Biochemist: The target is a DUF721 domain-containing protein from Acidobacteriota, and the binder is a nanobody, each numbered sequentially along its chain.
Target sequence: MASALRRARAGEGPVLAWPLACGSTVAERTRAVDFAQGVLRVEVPDVGWRKELQSFAPQYLAVINRYVGESVKRIEFILAGQQLADRADKNGRSTRV
Starting nanobody sequence: DVQLQASGGGSVQAGGSLRLSCVASQNILSLAFLGWYRQVPGSQRERVALIHDDNINYAGSVEGRFTISRDNAKNSIYLQMNNLKPEDSAVYYCRALFSGDYWGQGTQVTVSS

Predicted complex (target, then binder):
């Protein structure tokens, strides 16, 4: 795990480290989907989960950055449907009705 | 689907202690978030203490005075409340959040000065 995390420092390391930081029960219902410009984006099931995960974010950041060298500045928790809708809206060529 | 039964509330003088208990109707090892919230009339429920896996989070106003713990064999979580203050007076609710969002019926804590 550690060497794979070091090899992935261009963008994959924080995504791979998320399950280690949040623990298995949370990892089963969340998914780290993107890391860019210091922001790790994590899909969560609903607004209730987002609220509670936000309260733990400093603890998660401390663990993740131990593995990936302080590259993560914050975690953004997004609703699963919102990530797909946001990407489609930004594409401009989406044929989604 | 998950039933939660909270108990242990009561009246105490400032500086006193209380221990709240919450028993779940199913195995708490499979639950993601377990914790205690409180509510005063006219306000929203606020988080007091929350635990998932090995992570614990306390509201700043109770840190150092309150301790959340769990006993997996008894499907229970506890809130040990020490050095109680009048502002801790509220109805205390236990909560389980995982595939569903479940709340106990609450137990009243009253701290007199």
The structures and binding effects discussed here, plausible as they may be, are computed predictions, not measurements. The first candidate has tyrosine in place of Asp53, in CDR2. How does it fare?

Structural biologist: It ranks far worse in silico than the parent sequence, which stays unchanged. Asp53 of the binder sits against the target's Gly23 and Thr25 and hydrogen-bonds to Thr25. With tyrosine, the model finds no reliable placement for the binder. A likely reason is size: a bulky ring replaces a small side chain.

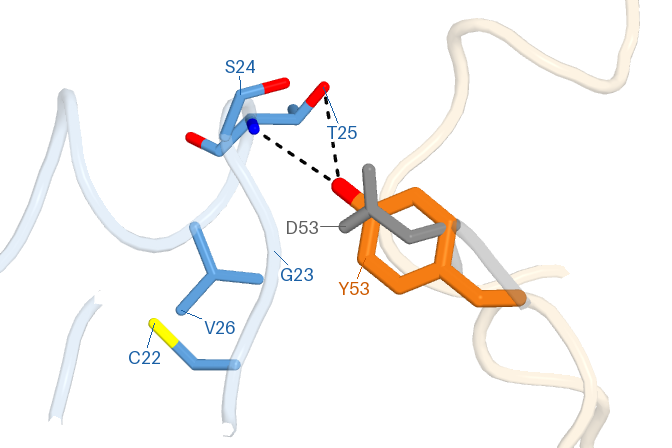
Tyrosine in place of the binder's Asp53, near target residues Gly23 and Thr25; the old side chain is gray, the new one orange and the target's residues blue. Here and below, any dashes link polar atoms that lie close in one sampled model; a bond that most other predictions lack is treated as absent in the text.

Biochemist: Next, lysine in place of Arg95, in CDR3. Both are positively charged.

Structural biologist: Even so, lysine is disfavored by the calculation, and Arg95 stays. Either residue forms a salt bridge with the target's Glu52, so the contacts alone don't explain the drop. Arginine's larger charged group, with more hydrogen-bonding capacity, may suit that glutamate better.

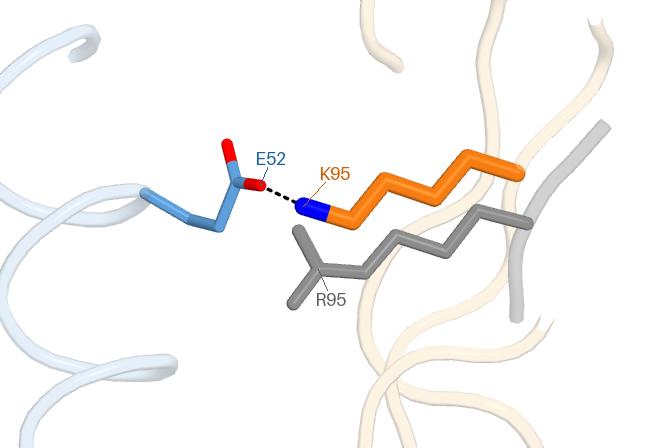
Lysine in place of the binder's Arg95, facing the target's Glu52.

Biochemist: And tryptophan in place of Phe98, also in CDR3?

Structural biologist: This candidate underperforms the parent sequence in silico, so Phe98 remains. The backbone of residue 98 hydrogen-bonds to the target's Trp49 before and after, and with tryptophan it also reaches Arg29. The added contact brings no predicted gain; perhaps the larger side chain costs more than it offers.

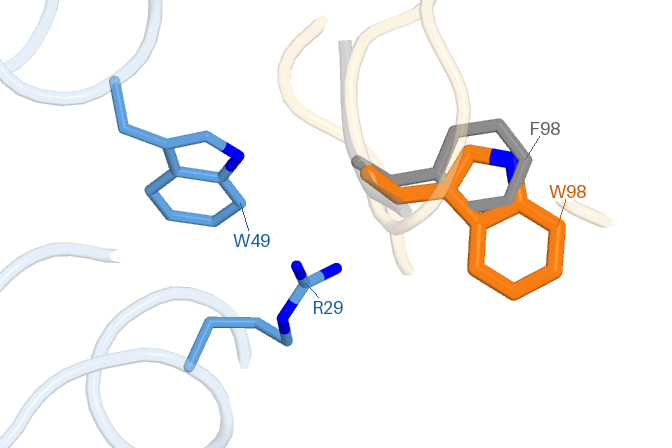
Tryptophan in place of the binder's Phe98, near the target's Arg29 and Trp49.

Biochemist: The next candidate combines three substitutions: tyrosine in place of Phe33 in CDR1, and of both Ile51 and Asn55 in CDR2.

Structural biologist: Together they are predicted to be severely damaging, and none is kept. Phe33 lies against the target's Trp49, Glu52, Leu53 and Phe56, Ile51 only grazes Phe56, and Asn55 touches Phe56. The model gives no dependable pose for the triple change. Adding a polar hydroxyl to Phe33 in a largely hydrophobic spot may hurt, but the blame can't be assigned from this candidate.

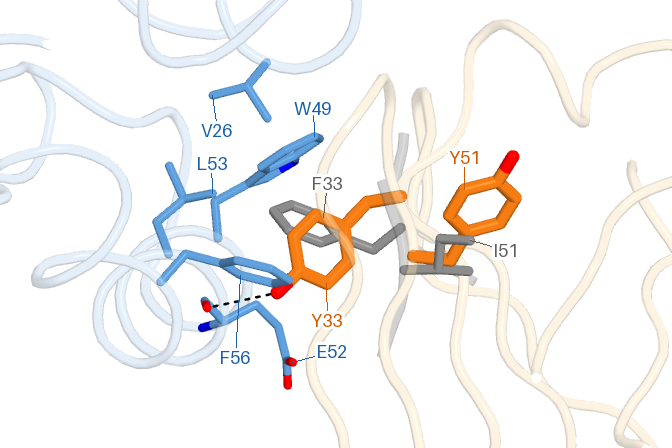
Tyrosine in place of the binder's Phe33 and Ile51, with the target's Trp49, Glu52, Leu53 and Phe56.

Biochemist: Another triple: lysine in place of Asn55, isoleucine in place of Leu97 and leucine in place of Phe98.

Structural biologist: Its predicted affinity is lower, so the parent sequence stands. Yet Lys55 gains a hydrogen bond to the backbone of the target's Ala21 and touches Tyr60 as well as Phe56. Leu98 keeps the backbone hydrogen bond to Trp49 and adds contact with Arg29. Against that, Ile97 makes only marginal contact with Trp49, where Leu97 sat firmly. That lost hydrophobic contact may matter, though the three effects can't be separated.

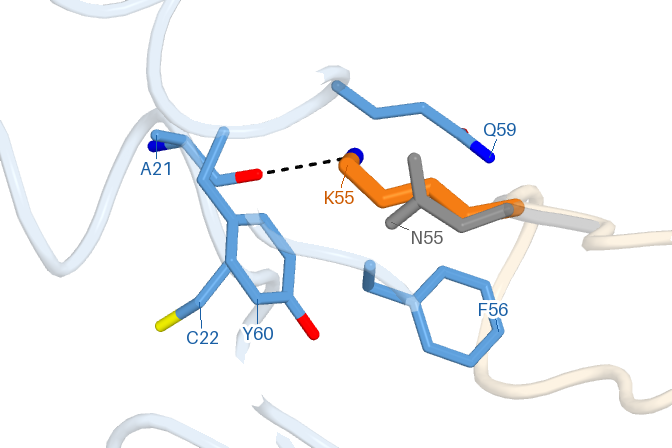
Lysine in place of the binder's Asn55, near the target's Ala21, Phe56 and Tyr60.

Biochemist: Back to position 53, now with isoleucine in place of Asp53.

Structural biologist: The candidate ranks worse, and Asp53 is retained. Ile53 leaves Gly23 and Thr25 for the target's Cys22, giving up the hydrogen bond to Thr25. Elsewhere, Ile56 and Phe98 lose their backbone hydrogen bonds to Gln59 and Trp49, while Ser30 gains one to Thr25. As with tyrosine, a bulkier, uncharged side chain seems a poor fit here.

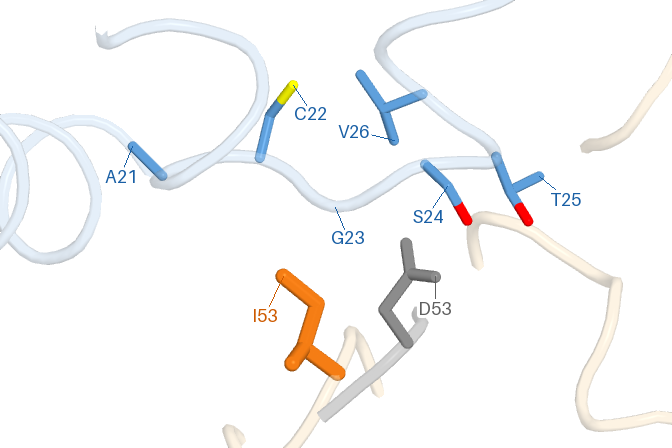
Isoleucine in place of the binder's Asp53, near the target's Cys22, Gly23 and Thr25.

Biochemist: What about threonine in place of Asp53, combined with glutamine in place of Arg95 and methionine in place of Leu97?

Structural biologist: The combination is strongly disfavored by the calculation and goes no further. The parent's Asp53 contacts Gly23 and Thr25, Arg95 pairs with Glu52, and Leu97 rests on Trp49; for the new trio the model offers no trustworthy pose. Neutral glutamine cannot form a salt bridge with Glu52, a plausible contributor, but the candidate doesn't isolate it.

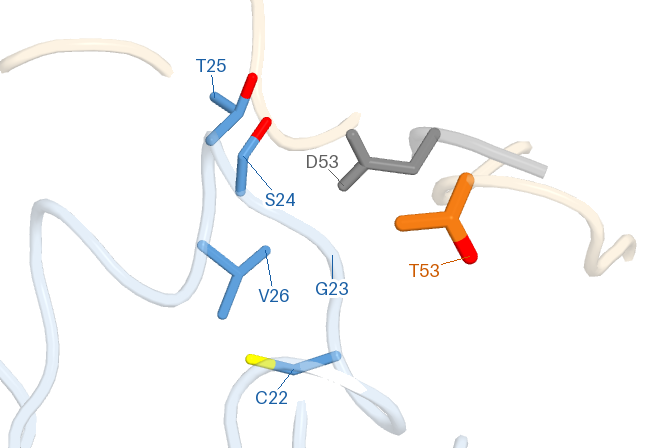
Threonine in place of the binder's Asp53, near the target's Gly23 and Thr25.

Biochemist: Now tyrosine in place of Asn55, on its own.

Structural biologist: This one outperforms the parent sequence in silico and replaces it. Asn55 touched only Phe56. Tyr55 reaches Ala21, Cys22, Phe56, Gln59, Tyr60 and Val63 on the target, and its side chain hydrogen-bonds to the backbone of Ala21. A large aromatic side chain with a polar hydroxyl plausibly suits this mixed surface. It also suggests that Tyr55 was not what sank the earlier triple-tyrosine candidate.

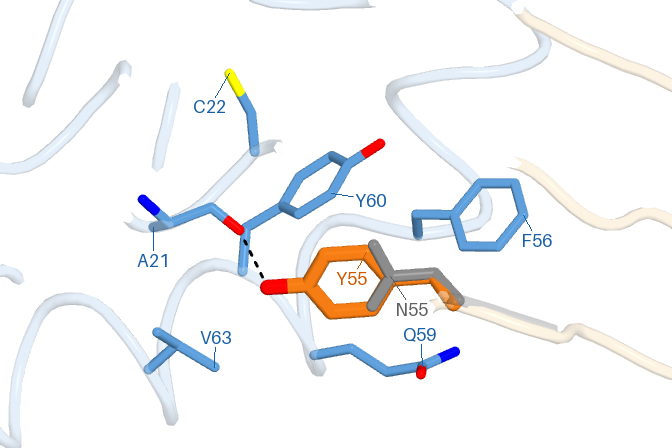
Tyrosine in place of the binder's Asn55, among the target's Ala21, Phe56, Gln59, Tyr60 and Val63.

Biochemist: With Tyr55 carried forward, consider valine in place of Leu50, asparagine in place of His52 and glycine in place of Phe98.

Structural biologist: Predicted affinity is higher, and all three join the parent sequence. The contacts don't explain why. Val50 keeps Phe56 but loses Glu52; Asn52 keeps Phe56 and the hydrogen bond to Tyr60 but loses Val26; Asp53 loses several contacts nearby. Gly98 still makes its backbone hydrogen bond to Trp49, which needs no side chain. Which substitution helps is unresolved.

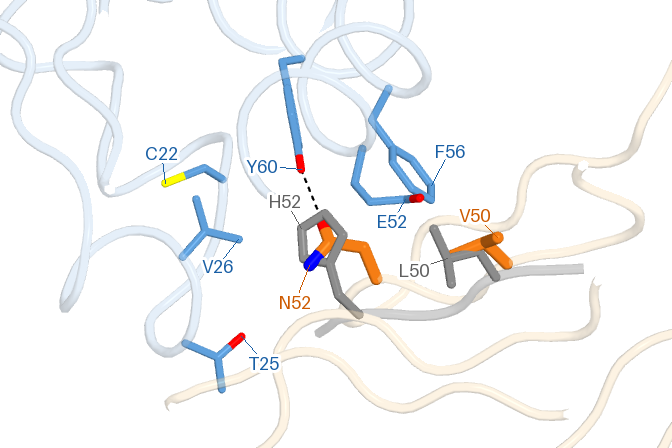
Valine in place of the binder's Leu50 and asparagine in place of His52, near the target's Val26, Glu52, Phe56 and Tyr60.

Biochemist: Next come asparagine in place of Phe33, methionine in place of Tyr55 and tryptophan in place of Leu97.

Structural biologist: In silico, the trio falls far below the parent sequence, which is kept. No credible pose emerges. Phe33 and Leu97 both contact Trp49 and Glu52, while Tyr55 holds the Ala21 backbone. Asparagine is small and polar where Phe33 meets hydrophobic residues, and methionine cannot replace tyrosine's side-chain hydrogen bond. Either could contribute.

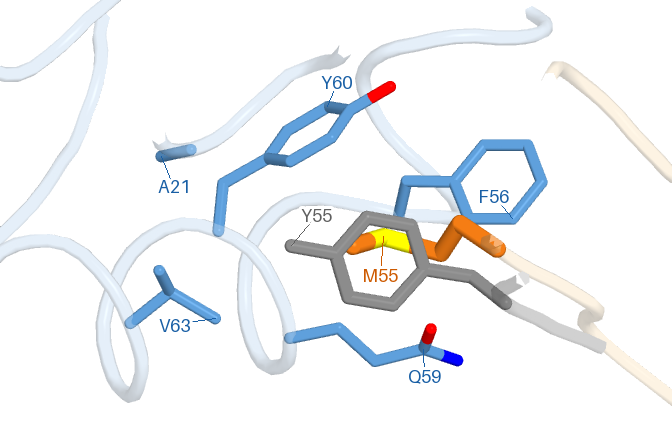
Methionine in place of the binder's Tyr55, near the target's Ala21, Phe56, Gln59, Tyr60 and Val63.

Biochemist: And phenylalanine in place of both Asn52 and Tyr55, with aspartate in place of Asn57, all in CDR2?

Structural biologist: That is predicted to be highly damaging, so the parent sequence is unchanged. In it, Asn52 hydrogen-bonds to the target's Tyr60, Tyr55 to the backbone of Ala21, and Asn57 to the backbone of Ser55. Phenylalanine's side chain cannot hydrogen-bond in that way, which may explain part of the loss. With no reliable pose, the shares stay unknown.

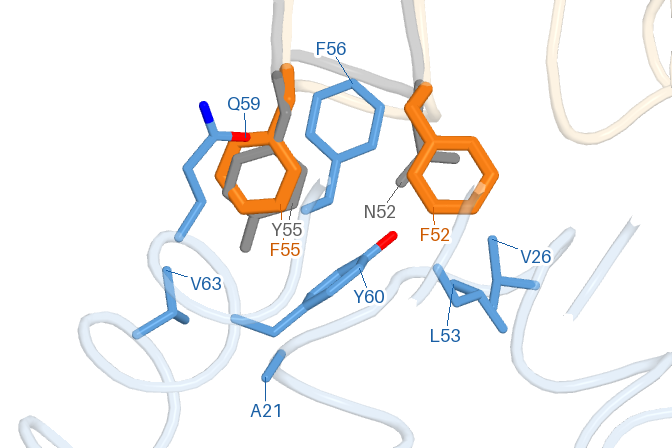
Phenylalanine in place of the binder's Asn52 and Tyr55, near the target's Ala21, Phe56 and Tyr60.

Biochemist: A single substitution in CDR1: leucine in place of Ala32.

Structural biologist: It ranks far worse, and Ala32 stays. The contacts don't account for this: alanine and leucine both touch the target's Thr25 and Trp49, and Asp53 even gains a hydrogen bond to Thr25. Leucine's extra bulk may be the problem.

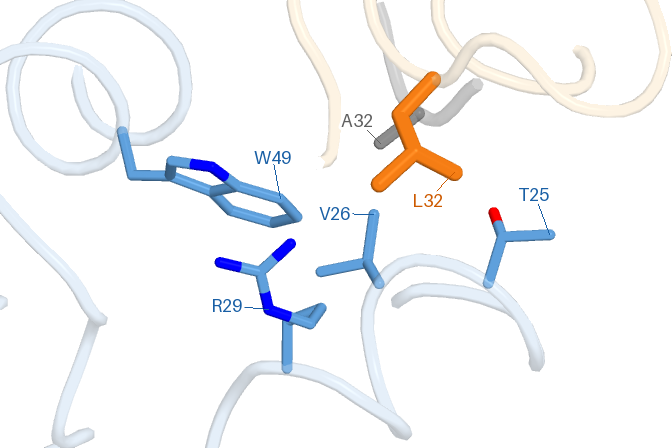
Leucine in place of the binder's Ala32, near the target's Thr25 and Trp49.

Biochemist: Then phenylalanine in place of Leu31, glycine in place of Asp53 and alanine in place of Ser99.

Structural biologist: The calculation favors this set, and all three substitutions are carried forward. Again the contacts give little reason. Residue 31 grazes Thr25 and residue 99 grazes Arg29, before and after. By this stage Asp53 only brushed Gly23, and Gly53 has no lasting target contact, so little was there to lose. The gain belongs to the set.

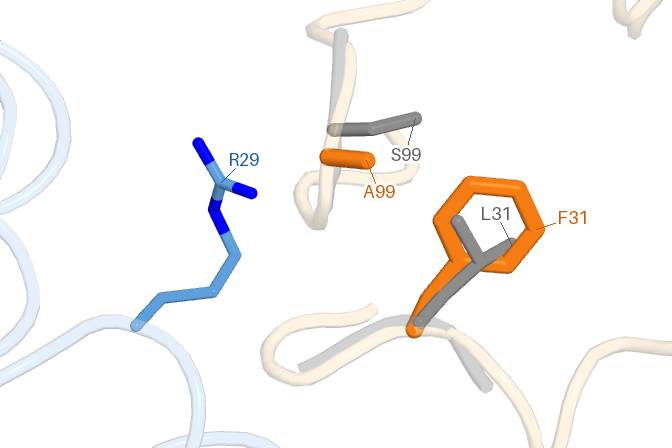
Phenylalanine in place of the binder's Leu31 and alanine in place of Ser99, near the target's Arg29.

Biochemist: Against that new parent, take leucine in place of both Phe33 and Tyr55, plus phenylalanine in place of Leu97.

Structural biologist: The candidate greatly underperforms in silico and is dropped. Leu33 keeps Glu52 and Phe56 but loses Trp49 and Leu53. Leu55 loses Val63 and the hydrogen bond to the Ala21 backbone, while Tyr37 loses its hydrogen bond to Glu52. Phe97 adds contact with Glu52, without rescuing the prediction. Losing aromatic rings at 33 and 55 may be costly, but neither is tested alone.

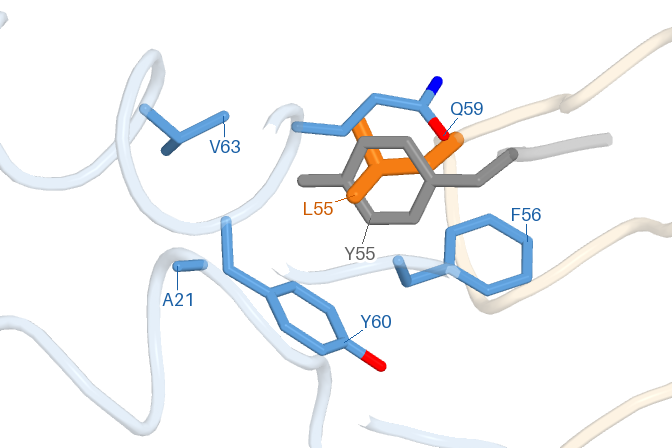
Leucine in place of the binder's Tyr55, near the target's Ala21, Phe56, Gln59, Tyr60 and Val63.

Biochemist: Now serine in place of Leu29 in CDR1, asparagine in place of Tyr55 and serine in place of Ala99.

Structural biologist: The set is predicted to be tolerated, ranking about level with the parent sequence, which is kept. Asn55 still touches Phe56 and Gln59 but loses Tyr60, Val63 and the hydrogen bond to Ala21. Residues 29 and 99 graze Thr25 and Arg29 as before. The contacts don't explain the even result; tyrosine's advantage at 55 may depend on the surrounding sequence.

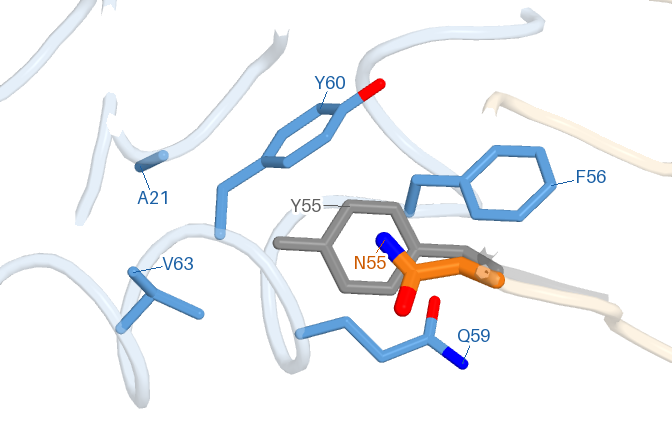
Asparagine in place of the binder's Tyr55, near the target's Ala21, Phe56, Gln59, Tyr60 and Val63.

Biochemist: And leucine in place of Phe31, phenylalanine in place of Asn52 and arginine in place of Gly98?

Structural biologist: Predicted affinity is much lower, and the parent sequence stands. Asn52's hydrogen bond to Tyr60 and Gly98's backbone hydrogen bond to Trp49 are the contacts at stake, and the model yields no convincing pose. Leu31 was present in earlier parents, so Phe52 and Arg98 look the likelier culprits, perhaps through added bulk.

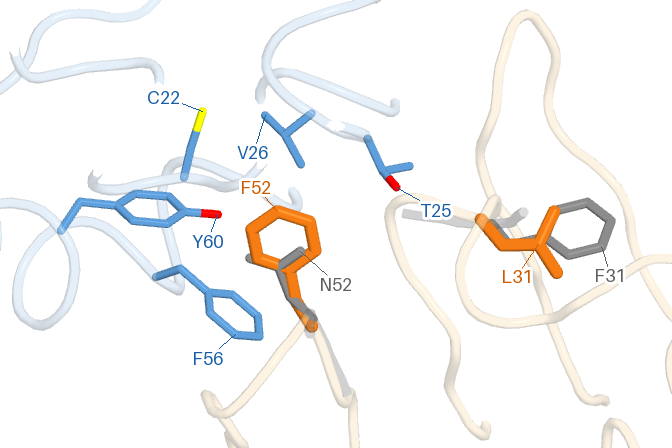
Phenylalanine in place of the binder's Asn52 and leucine in place of Phe31, near the target's Thr25, Phe56 and Tyr60.

Biochemist: Which sequence ends up best?

Structural biologist: The one carrying Phe31, Val50, Asn52, Gly53, Tyr55, Gly98 and Ala99. It ranks far better than the starting sequence, with a confidently modelled interface.
Best sequence: DVQLQASGGGSVQAGGSLRLSCVASQNILSFAFLGWYRQVPGSQRERVAVINGDYINYAGSVEGRFTISRDNAKNSIYLQMNNLKPEDSAVYYCRALGAGDYWGQGTQVTVSS

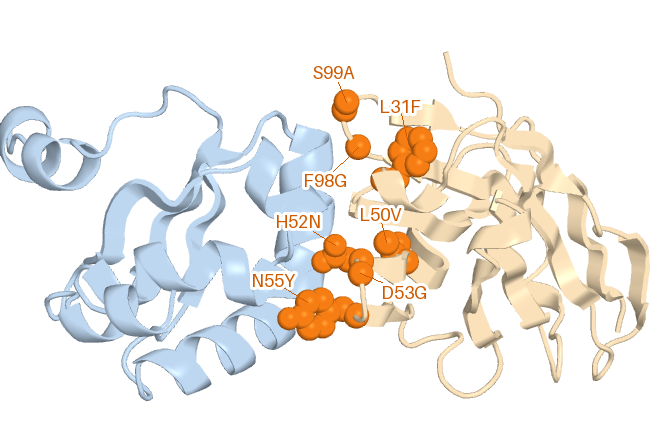
The whole final complex, with the target pale blue, the binder pale orange and the side chains that differ from the start shown as orange spheres.

Biochemist: So what does this target want from a binder?

Structural biologist: The predictions favor hydrophobic contact with the target's Trp49 and Phe56, plus a positive charge facing Glu52. On the binder, Phe33 and Leu97 supply much of that hydrophobic contact. Every replacement tried at either position ranks worse, though always in company. Arg95 supplies the charge, and even lysine alone is disfavored.

Position 55 favors a large aromatic side chain that can also hydrogen-bond. Tyrosine clearly beats asparagine when tested alone, although asparagine is tolerated in a later combination. Asn52 and Asn57 add polar contacts with Tyr60 and Ser55, and the candidates that replace them do badly, again only in combinations.

Keep position 32 small: leucine there is damaging by itself. Avoid tyrosine or isoleucine at 53 and tryptophan at 98; glycine appears at both positions in the best sequence, though it arrived with other substitutions each time. Finally, counting contacts is not enough, since some candidates rank better with fewer of them.